The starting design is a nanobody (VHH) modelled against a bacterial plasmid stabilization system protein.

Target sequence: MPQLIWTPAALQDIQRLYRFLAEKDLNSAKRAVATIRHSVNILAHQPQVGRPVEEMDTEFREWPIDFGNSGYIALYHFDGHTAVLLAVRHQSEAGY

Starting nanobody: EVQLVESGGGLVQPGGSLTLSCAASGFTFSSFNMAWYRQAPGKKRELVAGILTSGRTFYADSVKGRFTISRDNAKNSVYLQMNSLRAEDTAVYYCAAFTLTGDIDGYREYWGQGTLVTVSS

In silico complex, binder last:
């Protein structure tokens, strides 16, 4: 099974998302990070589950992550062998 | 002491080529994944290309087909060959090293200071 490799940018995204929520509710921020980490772990075992990104190379995929009334989206690259987590964003952020 | 030192930046005309180098010291180079990131003024730092310890590569769509990342473990170096350069490629380019596979507790990342690439008529 392919591994999931975290890039520096993806880890920084997690920290950014944590800080944003922690300003409002520290417990929600902790739950959000735990949810993101748990959810993307599927990509280490089943990297095909993400959907192709429109107008990007077919090796780029997105994985949606539900959290409360909203969610996050993980962008990763999968070449048939190795999954690389590139970014994580809140669903309301620009970037399609 | 860990060091990543980029070199090879400079001024180049559109359509030109440039090779960036990153020399690494102070860590076991062959155990680290390597990447190039870039940041233009007023923009977020963005991925350009990465090369894993396995030798597998990945590229941002904006550079795929024009840029090639490579590594030489014997020289502790990673390279970025940039062809068909465009004004949009103007940025400070940073070399990064990272080790994370799934265990954040074992995560290590190192960054260089950057080298400026300017693509201008």
């Amino acid at each position: 099974m392919p591994q999931l490799i975290w890039t520096p940018a993806a880890l920084q995204d997690i920290q950014r998302l944590y800080r944003f929520l922690a300003e409002k509710d520290l417990n929600s921020a902790k739950r959000a990070v735990a949810t993101i980490r748990h959810s993307v772990n599927i990509l280490a075992h089943q990297p095909q589950v993400g959907r192709p990104v429109e107008e990007m190379d077919t090796e780029f995929r997105e994985w949606p992550i539900d959290f409360g009334n909203s969610g996050y989206i993980a962008l990763y690259h999968f070449d048939g062998h190795t999954a690389v987590l590139l970014a994580v964003r809140h669903q309301s952020e620009a970037g399609y | 002491e860990v060091q990543l030192v980029e070199s090879g930046g400079g001024l180049v005309q559109p359509g030109g080529s440039l090779t960036l180098s990153c020399a690494a010291s102070g860590f076991t180079f062959s155990s680290f994944n390597m990447a190039w990131y870039r940041q233009a003024p007023g923009k977020k730092r963005e991925l350009v290309a990465g090369i894993l310890t396995s030798g597998r590569t990945f590229y941002a769509d904006s550079v795929k087909g024009r840029f090639t990342i490579s590594r030489d473990n014997a020289k502790n170096s990673v390279y970025l060959q940039m062809n068909s350069l465009r004004a949009e490629d103007t940025a400070v380019y940073y070399c990064a090293a990272f080790t994370l596979t799934g265990d954040i507790d074992g995560y290590r990342e190192y960054w260089g200071q950057g080298t400026l690439v300017t693509v201008s008529s």

All structures and binding effects here are computed predictions, not experimental findings. Numbering is sequential along each chain, and residues belong to the nanobody unless marked as the target's.

CDR3 lies along the target's N-terminal strand and the following helix. F98 rests on target W6, T7 and P8, L100 makes a backbone hydrogen bond with target W6, and I104 reaches target R37. In CDR2, L52 and F58 cover a largely hydrophobic patch formed by target I5, H77, T82, V84 and L86, while R56 forms a salt bridge with target D79. The framework contributes too, with K64 pairing with target D57 and E59.

## Round 1: T57I and E109H

T57 only grazes target H77, and E109 lies against target P8. With isoleucine and histidine in their places, predicted binding is much weaker. No reliable pose emerges, so contacts cannot show which substitution is responsible.

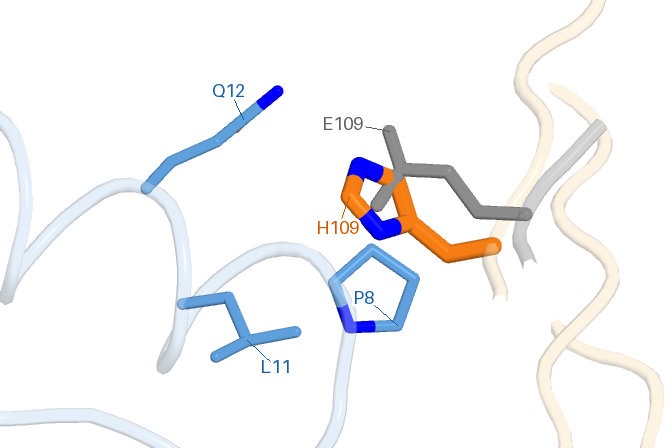
E109H beside target P8, L11 and Q12, with the old side chain in gray, the new one in orange and target residues in blue. The close-ups each come from a single predicted structure, whose polar contacts are dashed; the text follows the consensus of the predictions, so the two can differ.

## Round 2: G102D

G102 in CDR3 makes marginal contact with target L4 and W6. Aspartate here sharply decreases predicted affinity and leaves no dependable pose. The loop may lack room for a side chain, or may need a backbone shape that glycine adopts most easily.

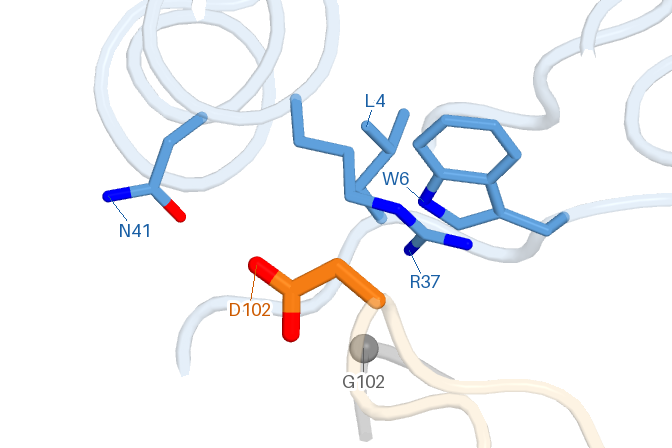
G102D with target L4, W6, R37 and N41.

## Round 3: F58Y and G106N

F58 sits on target H77, V84 and L86, while G106 in CDR3 has no lasting target contact. The pair comes out ahead in the prediction and becomes the parent, the design on which further substitutions are made.

Y58 covers the same residues, and N106 also has no steady partner. The added hydroxyl may suit the patch's polar edge, or asparagine may alter the loop, but the contacts do not explain the gain.

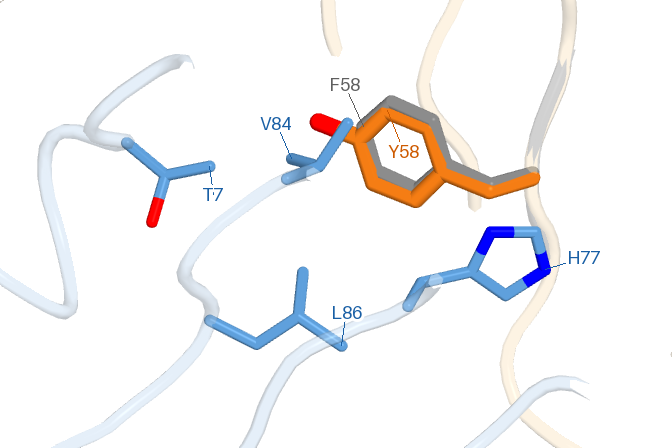
F58Y with target T7, H77, V84 and L86.

## Round 4: L100G and Y107D

In the parent, these CDR3 residues meet the target's N-terminal segment, L100 at target I5 and Y107 at target L11. Predicted binding is improved, and both substitutions are carried forward.

G100 makes a backbone hydrogen bond with target W6, D107 stays against target L11, and the backbone of G102 gains a hydrogen bond to target R37. Removing bulk plausibly lets the loop settle closer, though neither substitution is tested alone.

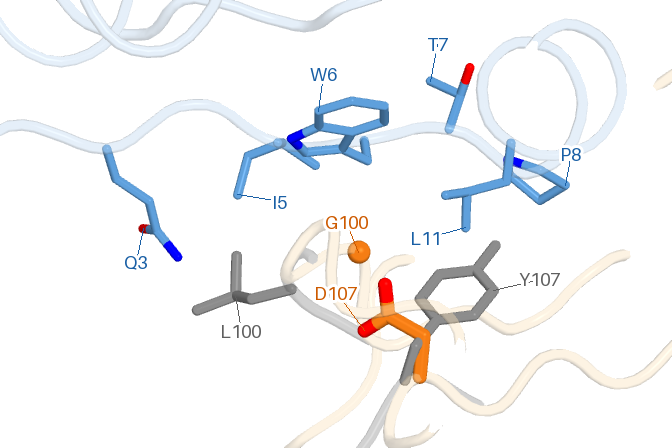
L100G and Y107D with target I5, W6, T7, P8 and L11.

## Round 5: L52W and R56K

L52 contacts target I5, T82 and V84, while R56 pairs with target D79 and leans on target H81. Predicted binding is weaker after these CDR2 substitutions, so the parent stays.

W52 keeps leucine's partners, but K56 retains only target H81 and loses the salt bridge. F98 trades target W6 for I5, Y37 leaves target A9, and Y58 leaves target V84. Both lysine's shorter reach and tryptophan's bulk could contribute.

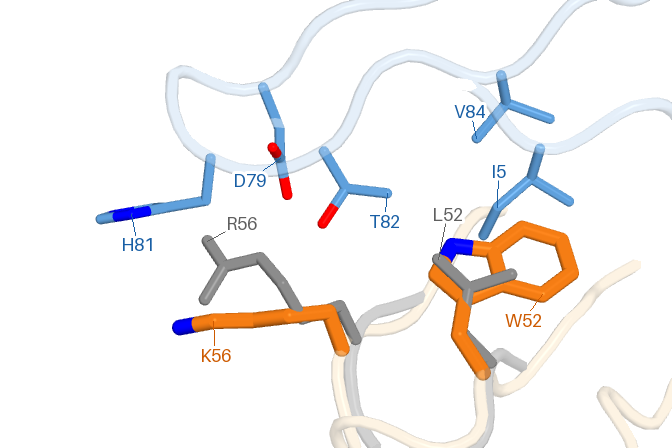
L52W and R56K with target I5, D79, H81, T82 and V84.

## Round 6: Y58P

The ring of Y58 spans target H77, V84 and L86. Replacing it with proline reduces predicted binding. P58 reaches only target H77, L52 loses target V84, and I104 loses target R37, although K44 picks up target Y96. Proline probably covers too little of the patch and may distort the binder's strand.

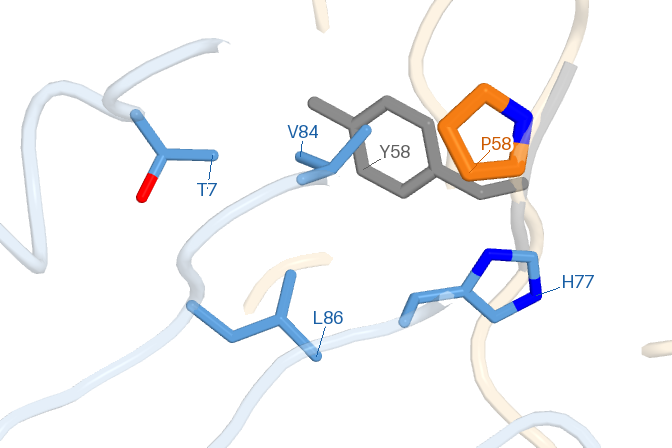
Y58P with target T7, H77, V84 and L86.

## Round 7: L52Y

L52, resting on target I5, T82 and V84, changes to tyrosine on its own. This variant comes out behind in the prediction.

Y52 touches the same residues, but its surroundings adjust. Y58 exchanges target V84 for F60, F98 adds target I5, and Y37 loses target A9. The resemblance to round 5 suggests that a large ring at 52 displaces other parts of the interface.

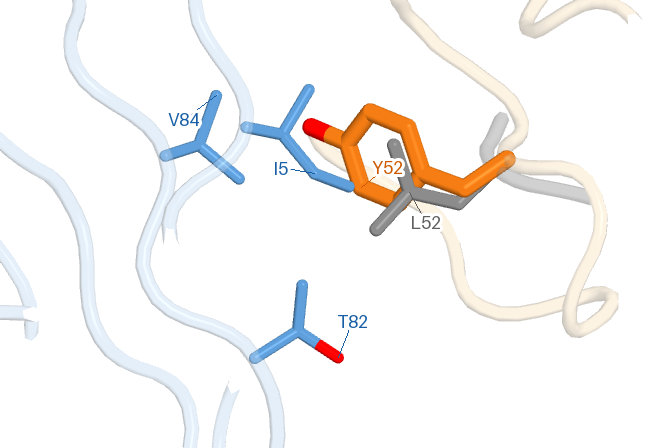
L52Y with target I5, T82 and V84.

## Round 8: Y58R and G102L

Y58 covers target H77, V84 and L86, and the G102 backbone hydrogen-bonds to target R37. Predicted affinity decreases steeply, and the complex cannot be placed with confidence. Arginine would bring charge onto a mostly nonpolar surface, while leucine could crowd the loop. Either might account for the loss.

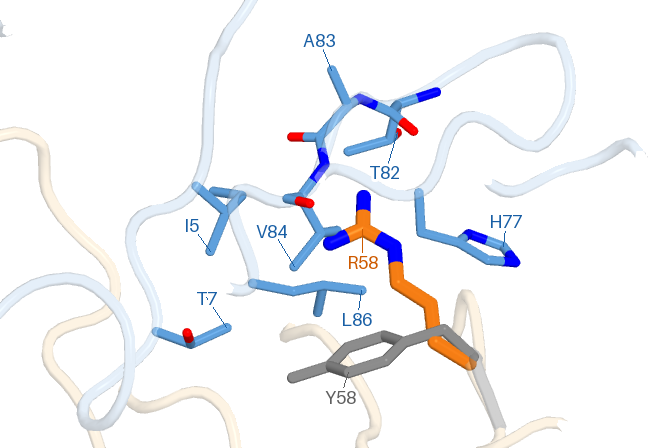
Y58R laid onto the parent's pose, near target H77, V84 and L86.

## Round 9: Y59P and G102R

Y59 in CDR2 just brushes target F60, while G102 holds its backbone bond to target R37. The variant falls far behind in the prediction, with no trustworthy pose. Proline may disrupt the binder's strand, and arginine would sit near the like charge of target R37. Acidic, nonpolar and basic replacements of G102 have now all accompanied large losses, suggesting a need for glycine, although only aspartate is tested alone.

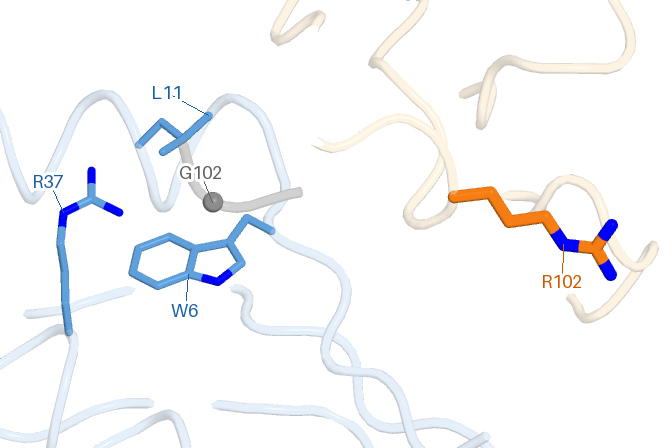
G102R laid onto the parent's pose, with target W6, L11 and R37.

## Round 10: E109V

E109, near the end of CDR3, rests against target P8. With valine, predicted affinity increases, and this design becomes the parent.

V109 keeps that contact and framework Y37 now joins it on target P8, while L52 slips off target V84. A compact nonpolar side chain likely suits the proline ring better than a carboxylate, which is costly to shield from water.

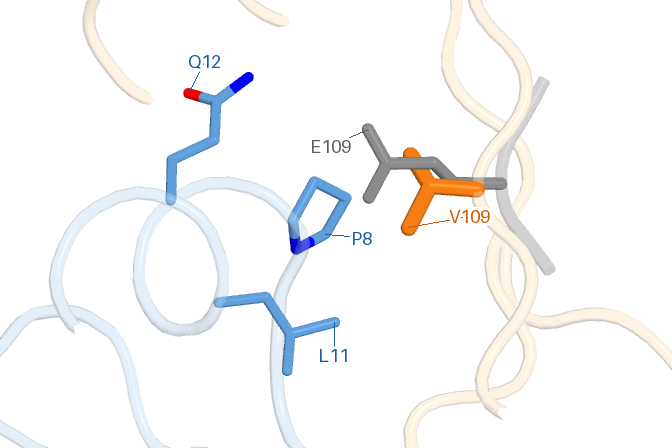
E109V with target P8, L11 and Q12.

## Round 11: L52F and G100Y

L52 now touches target I5 and T82, and G100 bonds to the backbone of target W6. Predicted binding is reduced when both become aromatic.

The pose shifts. Y100 contacts target W6 and hydrogen-bonds to target R37 but lacks the backbone bond, and F52 keeps only target I5. Despite new contacts at target P8 and A9, R56 loses target D79 and H81, and Y58 loses target H77. The added bulk seems to pull CDR2 from its patch.

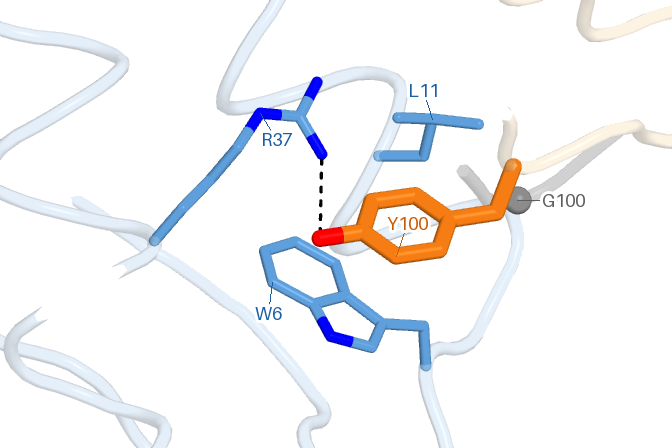
G100Y with target W6, L11 and R37, with the parent laid onto the new pose.

## Round 12: F98V

F98 in CDR3 lies across target W6, T7 and P8. Valine makes predicted binding far weaker, and no convincing pose remains. Since valine is also hydrophobic, the size and flat face of the ring probably matter here.

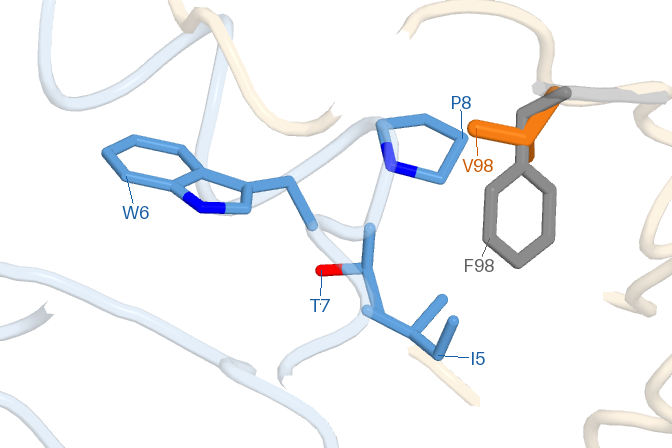
F98V laid onto the parent's pose, near target W6, T7 and P8.

## Round 13: D107Y and R108E

D107 touches target L11, and its neighbor R108 has no consistent target contact. Predicted binding is essentially unchanged, and the parent is kept.

Y107 contacts target W6 and L11 and hydrogen-bonds to the backbone of target W6 and T7, while E108 has no steady partner. D61 gains target M56 as Y37 loses target P8. The extra contacts bring no net benefit, possibly because other changes offset them.

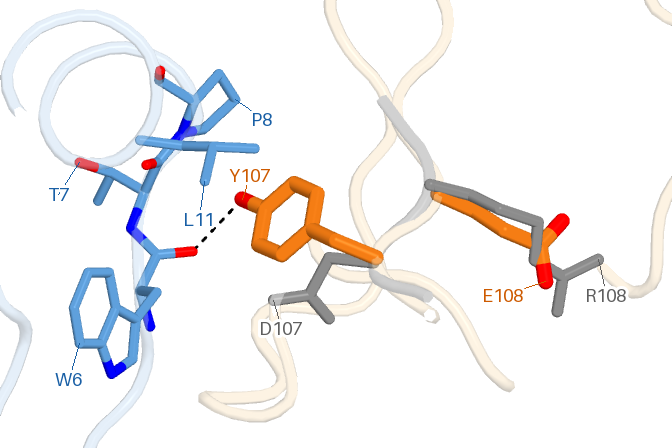
D107Y and R108E with target W6, T7, P8 and L11.

## Round 14: D107N

Asparagine removes the charge of D107, beside target L11, while keeping its shape. Predicted affinity stays about level, so the parent retains aspartate. N107 makes the same contact, suggesting that the charge matters little.

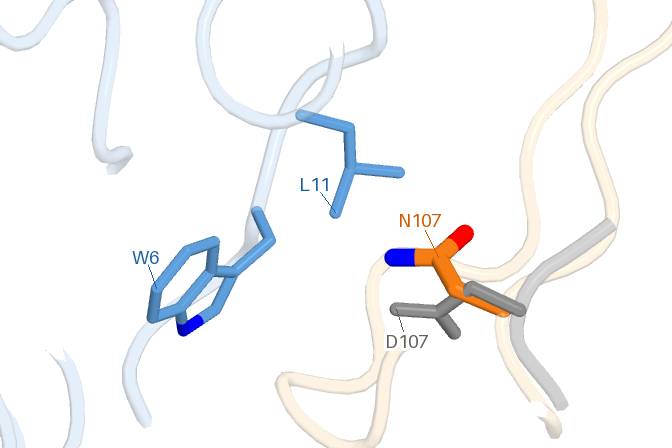
D107N with target W6 and L11.

## Round 15: Y58F and G100L

Y58, on target H77, V84 and L86, and G100, bonded to target W6, both return to their starting identities. Predicted binding is greatly reduced.

F58 keeps the same partners. L100 retains the backbone bond and touches target W6, T7, P8 and L11, while D107 loses target L11. These contacts do not explain so large a drop. Leucine may crowd the loop, or the missing hydroxyl may matter.

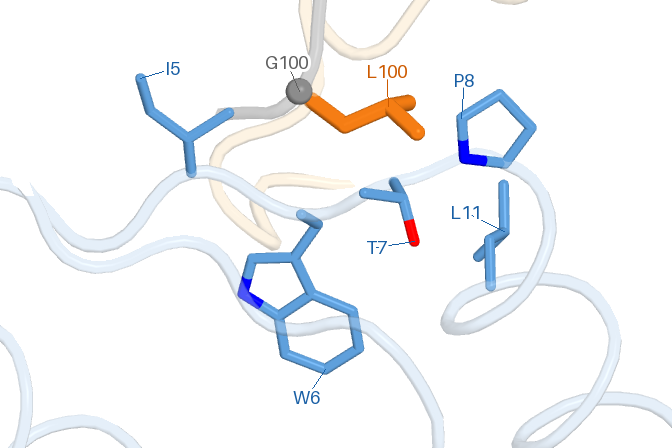
G100L with target I5, W6, T7, P8 and L11.

## Round 16: Y58I and F98R

Y58 lies over target H77, V84 and L86, and F98 over target W6, T7 and P8. Replacing both rings leaves the design far behind in the prediction, without a reliable pose. A flexible, charged arginine is plausibly a poor substitute for F98, but this round alone cannot separate the effects.

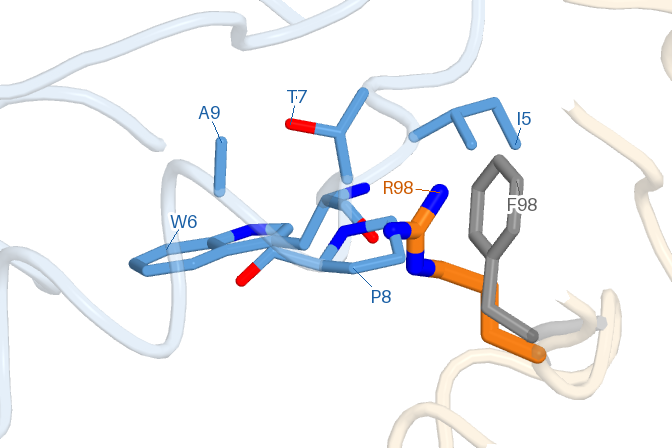
F98R laid onto the parent's pose, near target W6, T7 and P8.

## Round 17: Y58I

Y58, with the same three target partners, now changes to isoleucine while F98 stays. Predicted binding is about the same, and the parent is retained. I58 holds target H77 and V84 but not L86, so a sizeable aliphatic side chain appears sufficient. This points to F98R as the main cause of the loss in round 16.

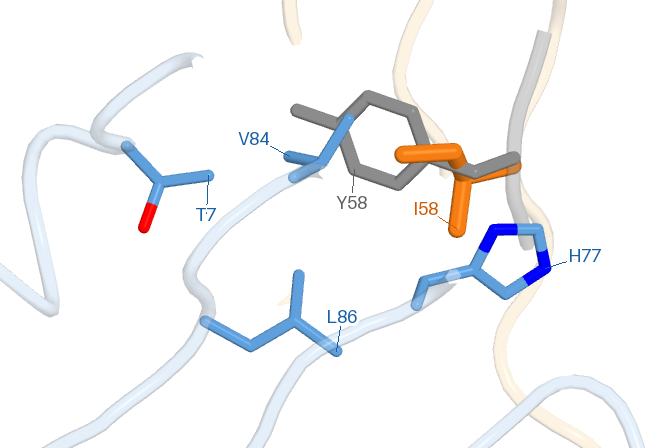
Y58I with target T7, H77, V84 and L86.

## The final design

The best design is the parent from round 10, carrying F58Y, L100G, G106N, Y107D and E109V. Its predicted binding is much stronger than that of the starting design, and its interface is modelled with confidence.

Final sequence: EVQLVESGGGLVQPGGSLTLSCAASGFTFSSFNMAWYRQAPGKKRELVAGILTSGRTYYADSVKGRFTISRDNAKNSVYLQMNSLRAEDTAVYYCAAFTGTGDIDNDRVYWGQGTLVTVSS

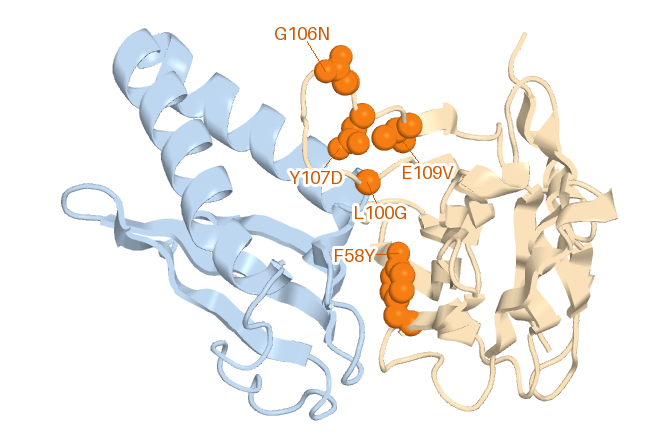
The whole final complex, with the target in pale blue, the binder in pale orange and side chains that differ from the start as orange spheres.

## What this target wants

The predictions favor nonpolar packing around target P8, with phenylalanine at binder position 98 and valine at 109, flanked by Y37 and W111. They also favor glycine at 100 and 102, where the CDR3 backbone hydrogen-bonds to target W6 and R37. Position 107 is more forgiving.

In CDR2, the preferred residues are leucine at 52 and a substantial, largely hydrophobic side chain at 58, where tyrosine and isoleucine fare alike. The best design also keeps salt bridges from R56 to target D79 and from K64 to target D57 and E59, though their individual contributions are untested.

The predictions argue against aromatic rings at 52, proline at 58, a small or charged residue at 98, and added side chains at 102. Bulk at 100 also looks unfavorable, although that evidence comes from paired substitutions. Along this CDR3 loop, room for the backbone to approach the target appears to count for more than extra side-chain contacts.